Our target is a bacterial protein of the gamma carbonic anhydrase family.

Target sequence: MPVYSFENHTPKIDDSAYIAPTATIIGNVTMGKNSSVWFNCVLRGDCDAIIIGDNTNIQDLTMCHEDYERPLNIGNGVTIGHKCVIHGCDIEDECLIGMGSVVMNGARIGKGSIIAAGSVILENTIIPPFSLVAGVPGKIKRQFDESVLELIKLPADNYLQRAMDYCSDKFRAIN

Starting minibinder: GSPSRQERLMRLVIRYFRKRGINLNAELIIELALFADDNFGDDIDSSDEEIFSAMVSFVESRLR

In silico complex, binder last:
């Protein structure tokens, strides 16, 4: 219901995706298989594209936007924690973005990276794959090996199950 | 490459809680990664058992 076209762009949302009733999705937005966008999120694709990969969850109150020639690309199996600001950046597959983080235009978050809660990733910052990042401004604390992907997969899998629960009679409006 | 000691132990901690019916959320996984880095990042003296126990205790303290 809170899905809107803007100009010549209508959101392209896979049938398996979950969109919470209070999320707002506008314009040039693509959502992949088993993706989910939760309560009071805003995904606004009115300057360029927003592309959300498969199995990616975007948790409550997160704002996603972009600028002209600064599309927002979020890969597969990504978890975006509550109340993030994700703006005109590239988040590669299987990243875990801690709640309250800000990722600014032109930043690239490499595959398998974990961004600690409340971090600010400044414009055009390049984070290599498998990085642990924290702070304001965000700094690389260390590198993981590929086994970190097993840790990152857990919240993504949990949110897939939660989305199925919210598509069931476990979630019902009472008014 | 090969799993680092800390990544391996963190996975064991997550499995430990899953077997007990507790799925760690994204925030707790992030906090565990930070805890491990801050406390054991370059540690060569602690045993695997000591690090595992510290991680379990850390997670338990956060679940309250």
């Amino acid at each position: 219901m809170p899905v809107y076209s803007f100009e010549n762009h209508t959101p392209k949302i896979d049938d398996s995706a979950y969109i919470a009733p209070t999320a707002t999705i506008i314009g040039n937005v693509t959502m992949g298989k088993n993706s989910s966008v939760w309560f009071n999120c805003v995904l606004r694709g009115d300057c360029d594209a927003i592309i959300i990969g498969d199995n990616t969850n975007i948790q409550d109150l997160t704002m996603c936007h972009e600028d002209y020639e600064r599309p927002l690309n979020i890969g597969n199996g990504v978890t975006i924690g509550h109340k993030c600001v994700i703006h005109g950046c590239d988040i590669e597959d299987e990243c875990l973005i801690g709640m309250g983080s800000v990722v600014m235009n032109g930043a690239r978050i490499g595959k398998g990276s974990i961004i600690a809660a409340g971090s600010v990733i400044l414009e055009n910052t390049i984070i290599p794959p498998f990085s642990l990042v924290a702070g304001v401004p965000g700094k690389i604390k260390r590198q993981f090996d590929e086994s970190v992907l097993e840790l990152i997969k857990l919240p993504a899998d949990n949110y897939l199950q939660r989305a199925m629960d919210y598509c069931s009679d476990k979630f019902r409006a009472i008014n | 490459g090969s799993p680092s000691r800390q990544e391996r132990l963190m996975r064991l901690v997550i499995r430990y809680f899953r077997k007990r019916g507790i799925n760690l959320n994204a925030e707790l996984i992030i906090e565990l990664a930070l805890f491990a880095d801050d406390n054991f990042g370059d540690d060569i003296d602690s045993s695997d058992e000591e690090i595992f126990s510290a991680m379990v205790s850390f997670v338990e303290s956060r679940l309250r």

Every structure here is computed rather than measured, and so is every change in binding, which reflects how a predictive model rates each variant's interface.

We begin with Q6P, in the binder's first helix. The predicted binding verdict: steady. Gln6 only grazes the target's Arg142, and proline makes no lasting contact, so there seems to be little to lose here. The starting design remains the current lead.

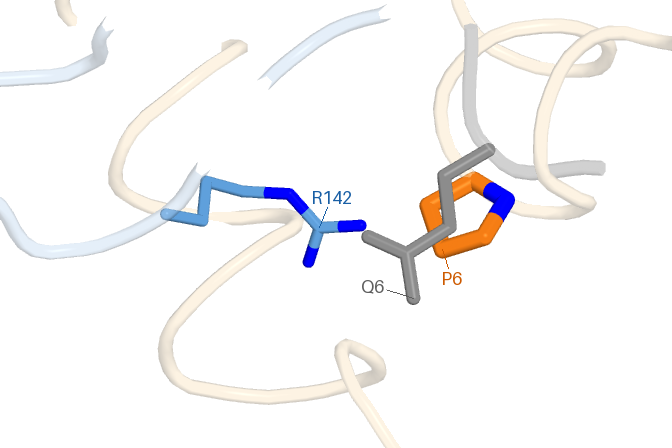
Q6P beside target Arg142, with the old side chain in gray, the new one in orange and the target's residues in blue. Only one of the repeated predictions is pictured each time, with dashes for its possible hydrogen bonds; the discussion ignores those that don't recur across predictions.

Next comes I29V, in the second helix. As a result of this edit, predicted affinity holds. Ile29 rests against the target's Leu154 and Pro155, while the smaller valine meets Leu96 and Leu151 instead. One set of greasy contacts replaces another, which looks like an even trade, and we keep isoleucine.

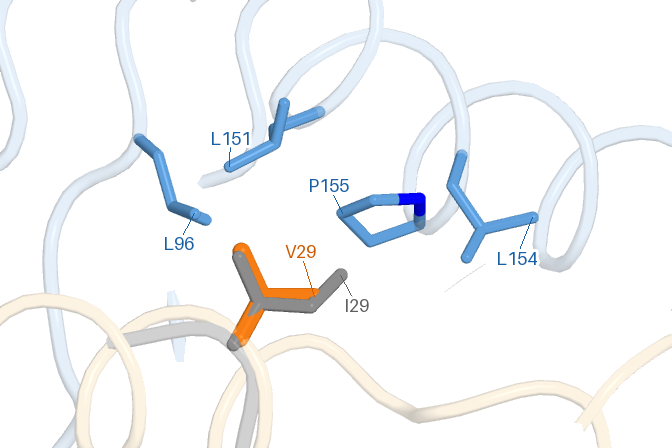
I29V among target Leu96, Leu151, Leu154 and Pro155.

Trial three is E7D, back in the first helix. Judged against the current lead, this variant's modelled hold on the target is far firmer. Like glutamate, Asp7 forms a salt bridge with the target's Arg142 and lies against Phe144. But with one carbon fewer, it also hydrogen-bonds to the backbone of Asp145, despite that residue's like charge.

The binder's Met10 and Ala33 now reach Phe144 too, although its Pro3, Ser4 and Arg11 each give up a contact. The shorter acid probably lets the binder seat more snugly. We carry E7D forward.

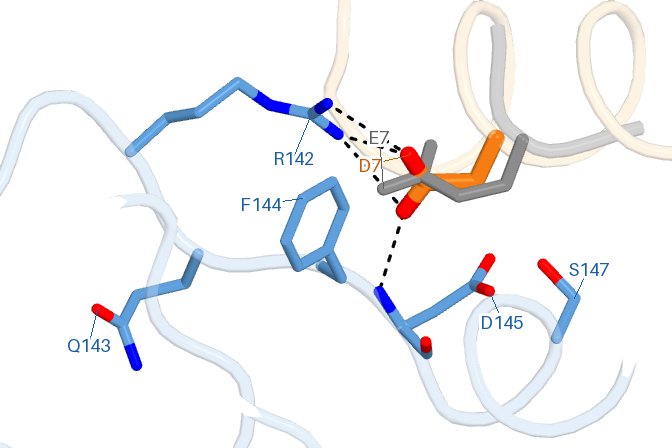
E7D with target Arg142, Phe144 and Asp145.

Now take R11Y with E27M. Carrying both, the binder is predicted to bind far worse than the current lead. Arg11 lies along the target's Ser147 and Glu150, while tyrosine shifts to Glu150 and Leu151, and the binder's Arg15 loses its salt bridge to Glu150. Position 27 touches target Met99 either way. The ring may disturb its neighbours, but we cannot separate the two edits.

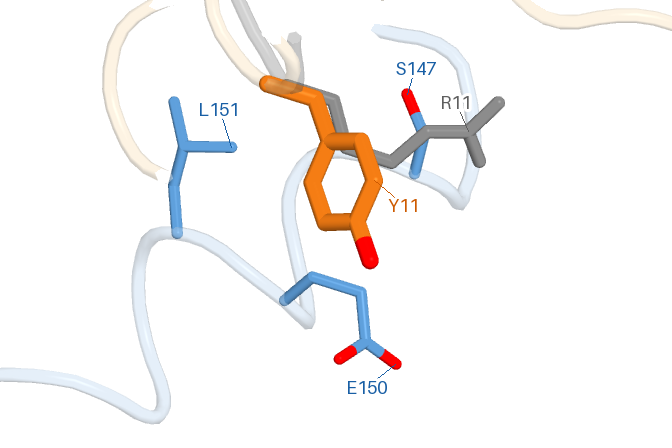
R11Y against target Ser147, Glu150 and Leu151.

The fifth trial pairs Q6I with N25T. The predicted verdict on binding: improved. Yet isoleucine only brushes the target's Arg142, where Gln6 had been resting, and loop position 25 has no lasting contact before or after. Elsewhere, the binder's Arg11 gains a hydrogen bond to target Ser147, and its Asn23 gains one to Asn158. The benefit may be indirect, and neither edit can claim it alone. Both join the current lead.

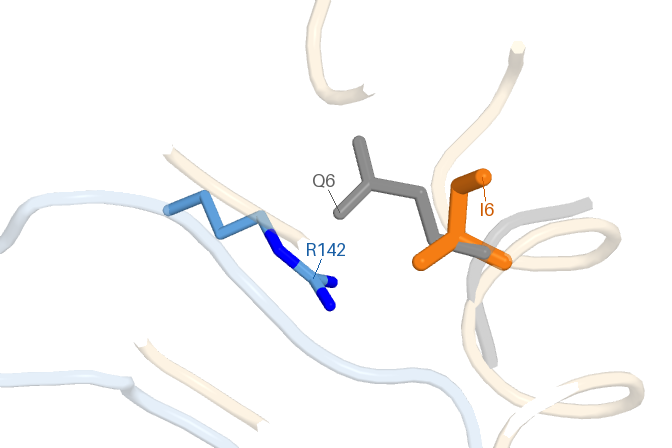
Q6I next to target Arg142.

Then we have D7N with E27D, and computed affinity drops sharply. Asn7 still meets the target's Phe144 and hydrogen-bonds to Asp145, but a neutral amide cannot keep the salt bridge to Arg142. Position 27 stays on target Met99, while the binder's Asn23 loses its bond to Asn158. The missing charge at 7 is a plausible cause, though E27D may share the blame.

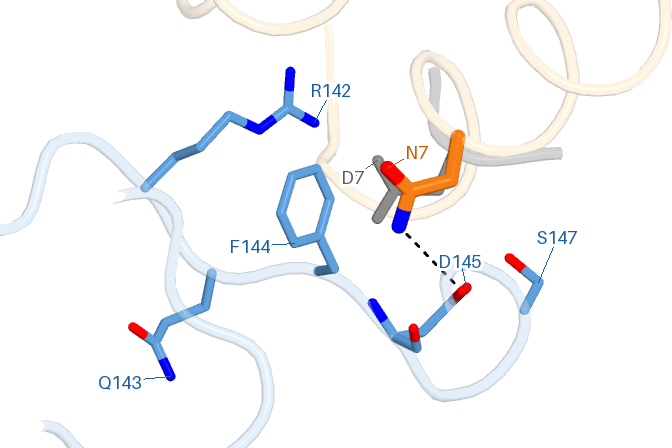
D7N with target Arg142, Phe144 and Asp145.

Trial seven combines M10E and L24Y. Against the current lead, the predicted grip is much looser. Met10 covers the target's Phe144 and Leu151, and glutamate abandons both for a salt bridge with Arg142. In the loop, Tyr24 settles on target Leu154 and bonds through its backbone to Asn158, both of which leucine only skimmed, but the binder's Asn23 loses contacts there. The new polar links apparently cannot repay the lost hydrophobic cover.

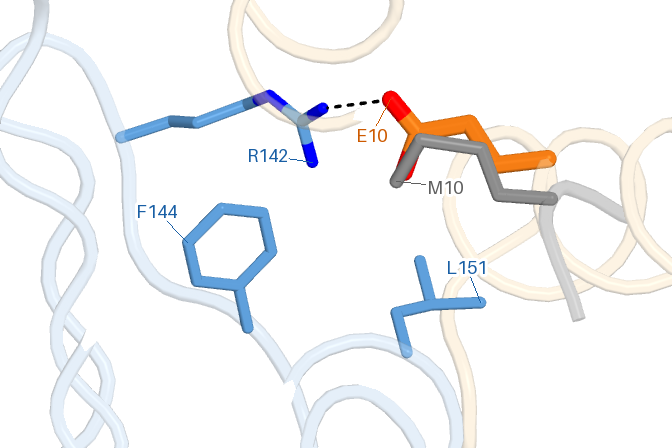
M10E near target Arg142, Phe144 and Leu151.

What about I14Y, in the first helix? With it, the binder is expected to bind worse than the current lead. Ile14 sits on the target's Leu151, whereas tyrosine turns to Glu150 and Leu154, hydrogen-bonding to the glutamate. The binder's Met10 also comes off Leu151, and its Arg18 loses a salt bridge to Glu150. This suggests that a compact aliphatic side chain serves Leu151 better than a long, polar-tipped ring.

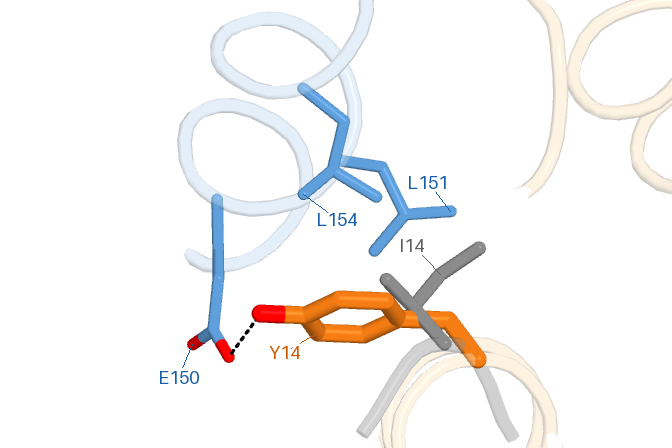
I14Y with target Glu150, Leu151 and Leu154.

We move to R15F with A26D. The computed verdict: greatly worsened. Phenylalanine gives up Arg15's salt bridge and hardly reaches the target's Glu150. Where Ala26 simply touched target Pro155, aspartate adds Thr79, Leu96 and a hydrogen bond to Gln59. Those extra contacts put a charge in partly greasy surroundings, which may be costly. Either that or the lost bridge could explain the fall.

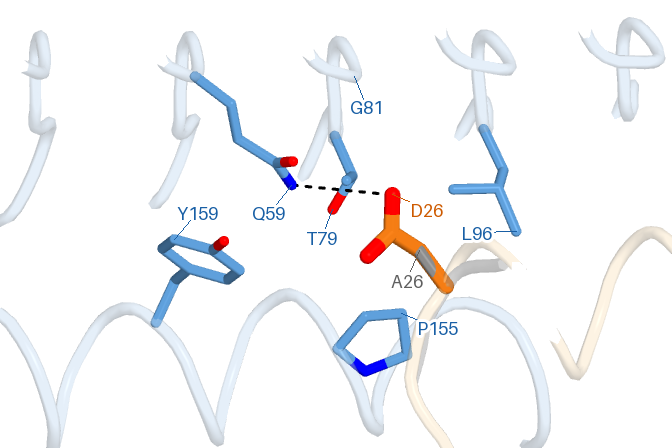
A26D among target Gln59, Thr79, Leu96 and Pro155.

Trial ten is A26W on its own. As a result, predicted affinity falls steeply. The model can no longer place the binder reliably, so we have no new contacts to read. Ala26 sits against the target's Pro155 at the start of the binder's second helix, and a reasonable inference is that there is too little room for tryptophan.

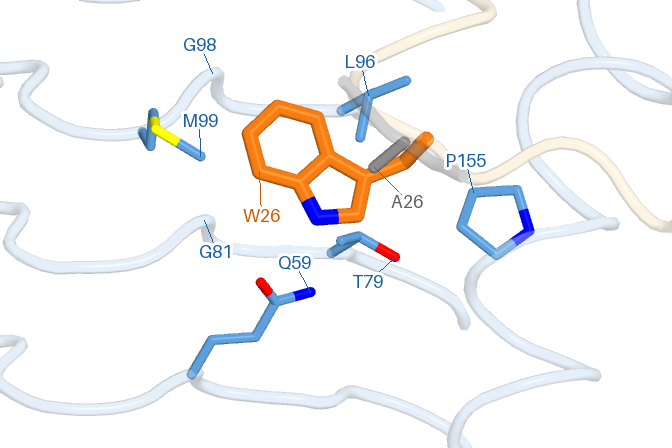
A26W, laid onto the earlier design's pose, near target Leu96, Met99 and Pro155.

Next, D7G comes with R11Y. The modelled hold is looser than the current lead's. Glycine has no side chain to keep Asp7's salt bridge or hydrogen bond, and it only skims the target around Phe144. Tyr11 reaches target Leu151 but gives up arginine's hydrogen bond to Ser147, and the binder's Arg15 and Arg18 both let go of Glu150. The binder's Asp42 picks up target Arg142, which may soften the loss.

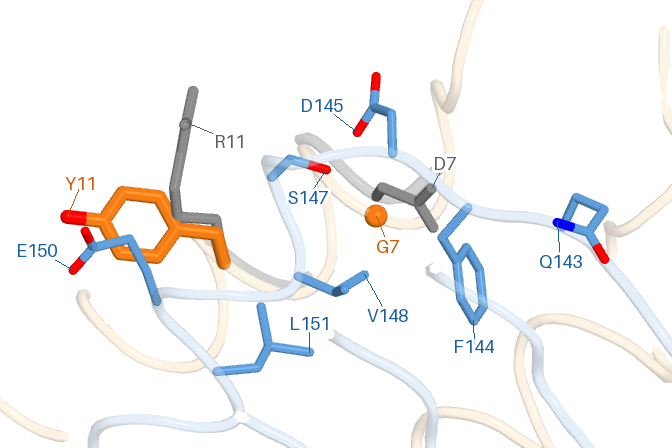
D7G and R11Y along target Phe144, Asp145, Ser147, Glu150 and Leu151.

In trial twelve we have D7W. Carrying it, the binder is predicted to bind much more weakly than the current lead. Tryptophan lies on the target's Phe144 and Leu151 but forfeits aspartate's links to Arg142 and Asp145. The binder's Met10 and Ala33 both lose Phe144, so the big ring seems to displace useful contacts as it makes its own.

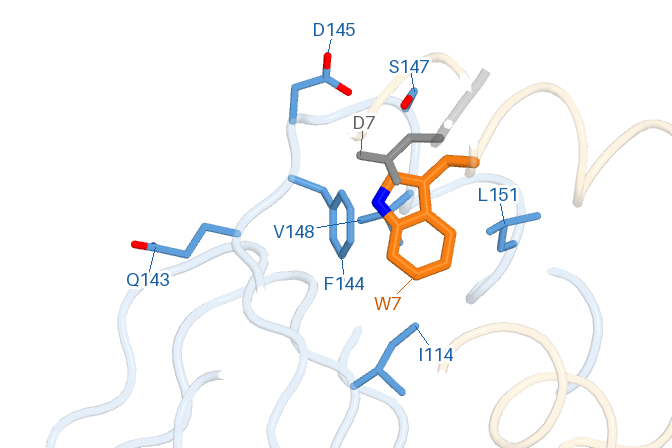
D7W against target Phe144, Asp145 and Leu151.

Now for E27R with A33E, both in the second helix. The predicted verdict: much worsened. No trustworthy bound arrangement emerges. In the current lead, Glu27 touches the target's Met99 and Ala33 tucks against Phe144. A larger, charged residue beside that aromatic ring could be disruptive, but so could the charge reversal at 27.

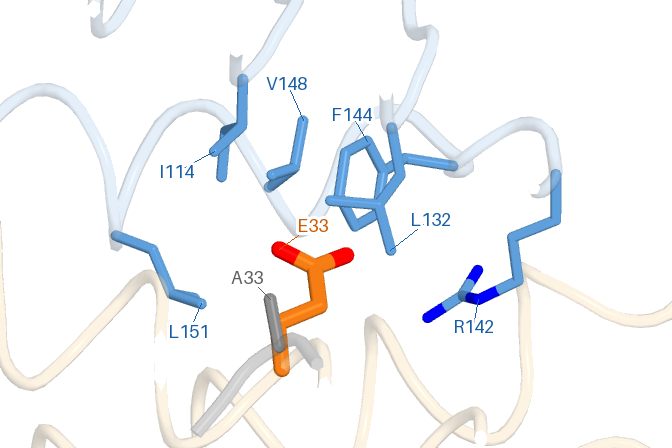
A33E, laid onto the earlier design's pose, near target Leu132, Arg142 and Phe144.

Trial fourteen, D7E, restores the original glutamate. Computed affinity decreases sharply, and the binder's placement becomes uncertain. The charge is the same as in Asp7, so length probably matters for pairing with the target's Arg142 while bonding to the Asp145 backbone. Glu7 did have a defined position in the starting design, which differs at 6 and 25, and the contacts do not tell us why it has none now.

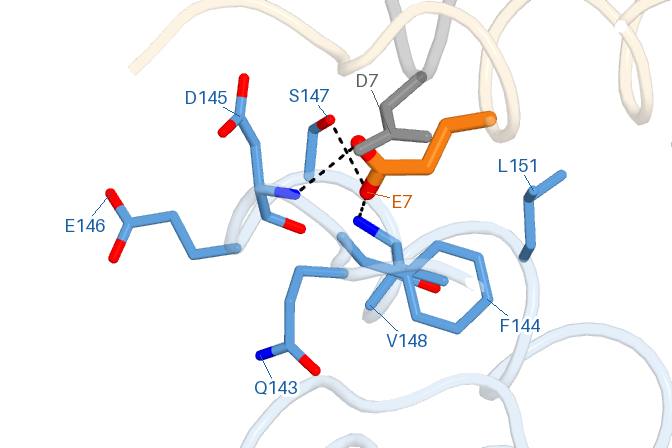
D7E near target Phe144, Asp145 and Ser147.

R15K with D38E preserves both charges. Judged against the current lead, the predicted hold is far looser. Arg15 forms a salt bridge with the target's Glu150, and Asp38 forms one with Lys141, yet neither replacement keeps a lasting contact. The binder's Arg18 and Asn23 lose contacts as well. Reach and shape appear to matter along with charge, though we cannot say which edit costs more.

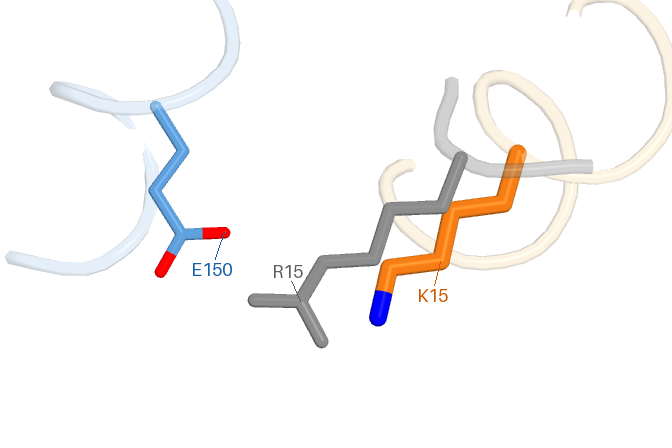
R15K beside target Glu150.

Trial sixteen brings R11V and R18K. With these, the binder is expected to bind better than the current lead. Valine gives up Arg11's hydrogen bond to the target's Ser147, but it still nestles against Ser147 and Glu150 and adds Leu151. Lys18 drops arginine's salt bridge to Glu150.

So polar links are lost, and the prediction still improves. Perhaps a compact nonpolar residue fits better at 11, since tyrosine also reached Leu151 but appeared only in weaker variants. Neither edit is tested alone, and we carry both forward.

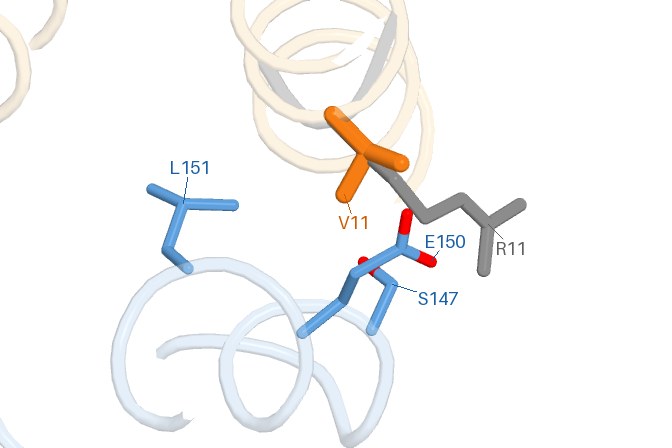
R11V against target Ser147, Glu150 and Leu151.

Then comes K18M. The modelled binding verdict: steady. Lys18 has no persistent partner, and methionine makes only a glancing contact with the target's Leu154, while the binder's Asn23 loses some contact with Asn158. Position 18 looks peripheral in this design, and lysine stays.

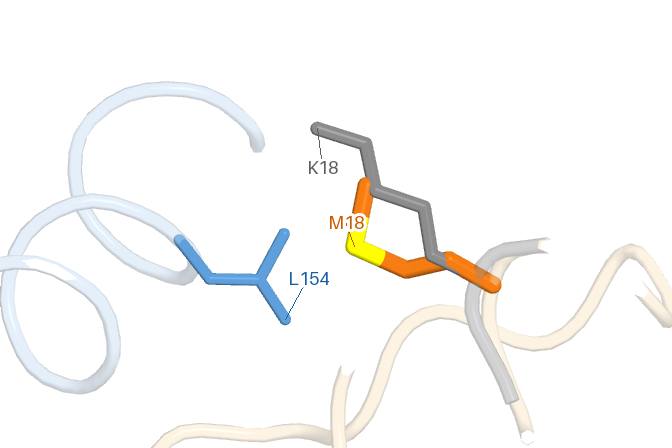
K18M near target Leu154.

Trial eighteen pairs M10Q with A33R. As a result, predicted affinity plunges, and the model finds no dependable way to seat the binder. In the current lead, Met10 and Ala33 meet the target's Phe144 from different helices, with Met10 also covering Leu151. Making one polar and the other large and charged plausibly spoils that hydrophobic cluster, though their separate effects are unknown.

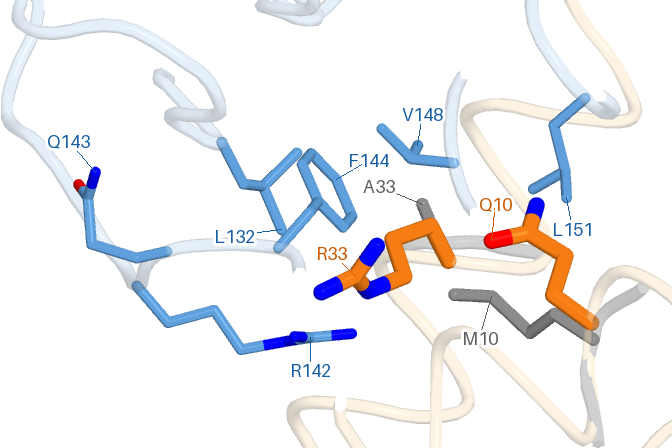
M10Q and A33R, laid onto the earlier design's pose, around target Phe144 and Leu151.

Now consider V11Q with L34E. Against the current lead, the computed grip is much looser. Glutamine hydrogen-bonds to the target's Glu150 but loses valine's contacts with Ser147 and Leu151. Leu34 spans target Ala116, Leu132 and Lys141, whereas glutamate keeps only Ala116. The binder's Asp37 and Asp38 also lose their salt bridges to Lys141. Both edits shed nonpolar contact, and the second may unsettle its acidic neighbours too.

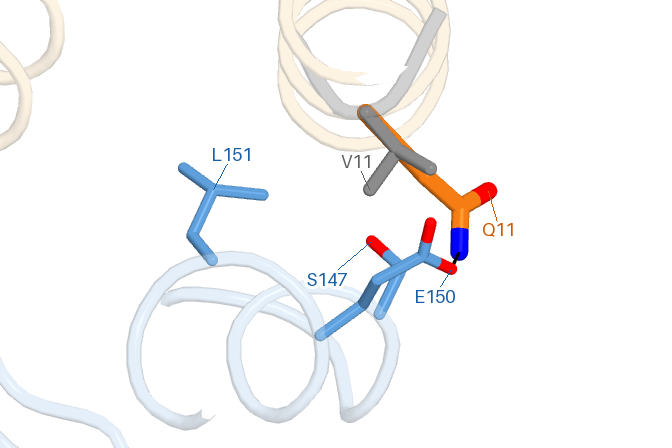
V11Q with target Ser147, Glu150 and Leu151.

That leaves the design from trial sixteen as the best overall, carrying Q6I, E7D, R11V, R18K and N25T. Its interface is modelled with confidence, and it is predicted to bind far better than the starting design.

Final sequence: GSPSRIDRLMVLVIRYFKKRGINLTAELIIELALFADDNFGDDIDSSDEEIFSAMVSFVESRLR

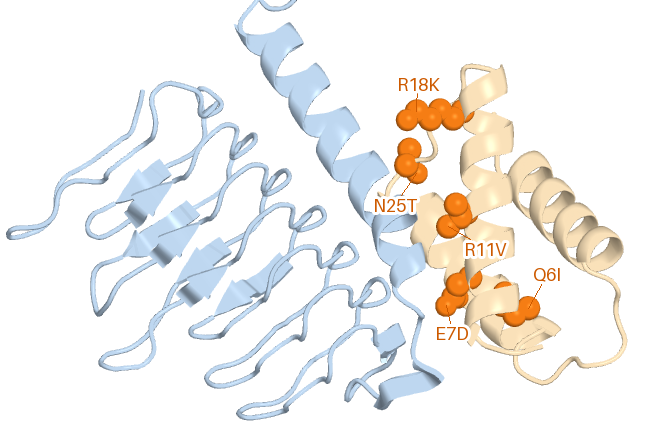
The whole final complex, with the target in pale blue, the binder in pale orange and the side chains that differ from the start as orange spheres.

So what does this target want from a binder? Most clearly, the predictions favor aspartate at binder position 7, a short acid that pairs with the target's Arg142 and bonds to the backbone of Asp145. Beside it, they favor hydrophobic cover for the target's Phe144 and Leu151, supplied by the binder's Met10, Val11, Ile14 and Ala33. Either isoleucine or valine serves at 29, and alanine is preferred at 26, against target Pro155.

The binder's Ile30 and Leu34 extend this nonpolar surface across target Leu96, Ile114, Ala116 and Leu132. Around it, the favored design keeps Arg15 on target Glu150, Asn23 on Asn158, and Asp37 and Asp38 on Lys141, with Asp37 also reaching Arg142. The evidence here is softer, because Asn23, Ile30 and Asp37 are never edited, and the others change only in pairs.

The predictions disfavor large rings at 7, 14 and 26. With less certainty, they also disfavor tyrosine at 11, polar or charged residues at 10, 26, 33 and 34, and trading hydrophobic cover for a new hydrogen bond or salt bridge. Even a swap that preserves charge deserves care, since at position 7 a single extra carbon greatly weakens predicted binding.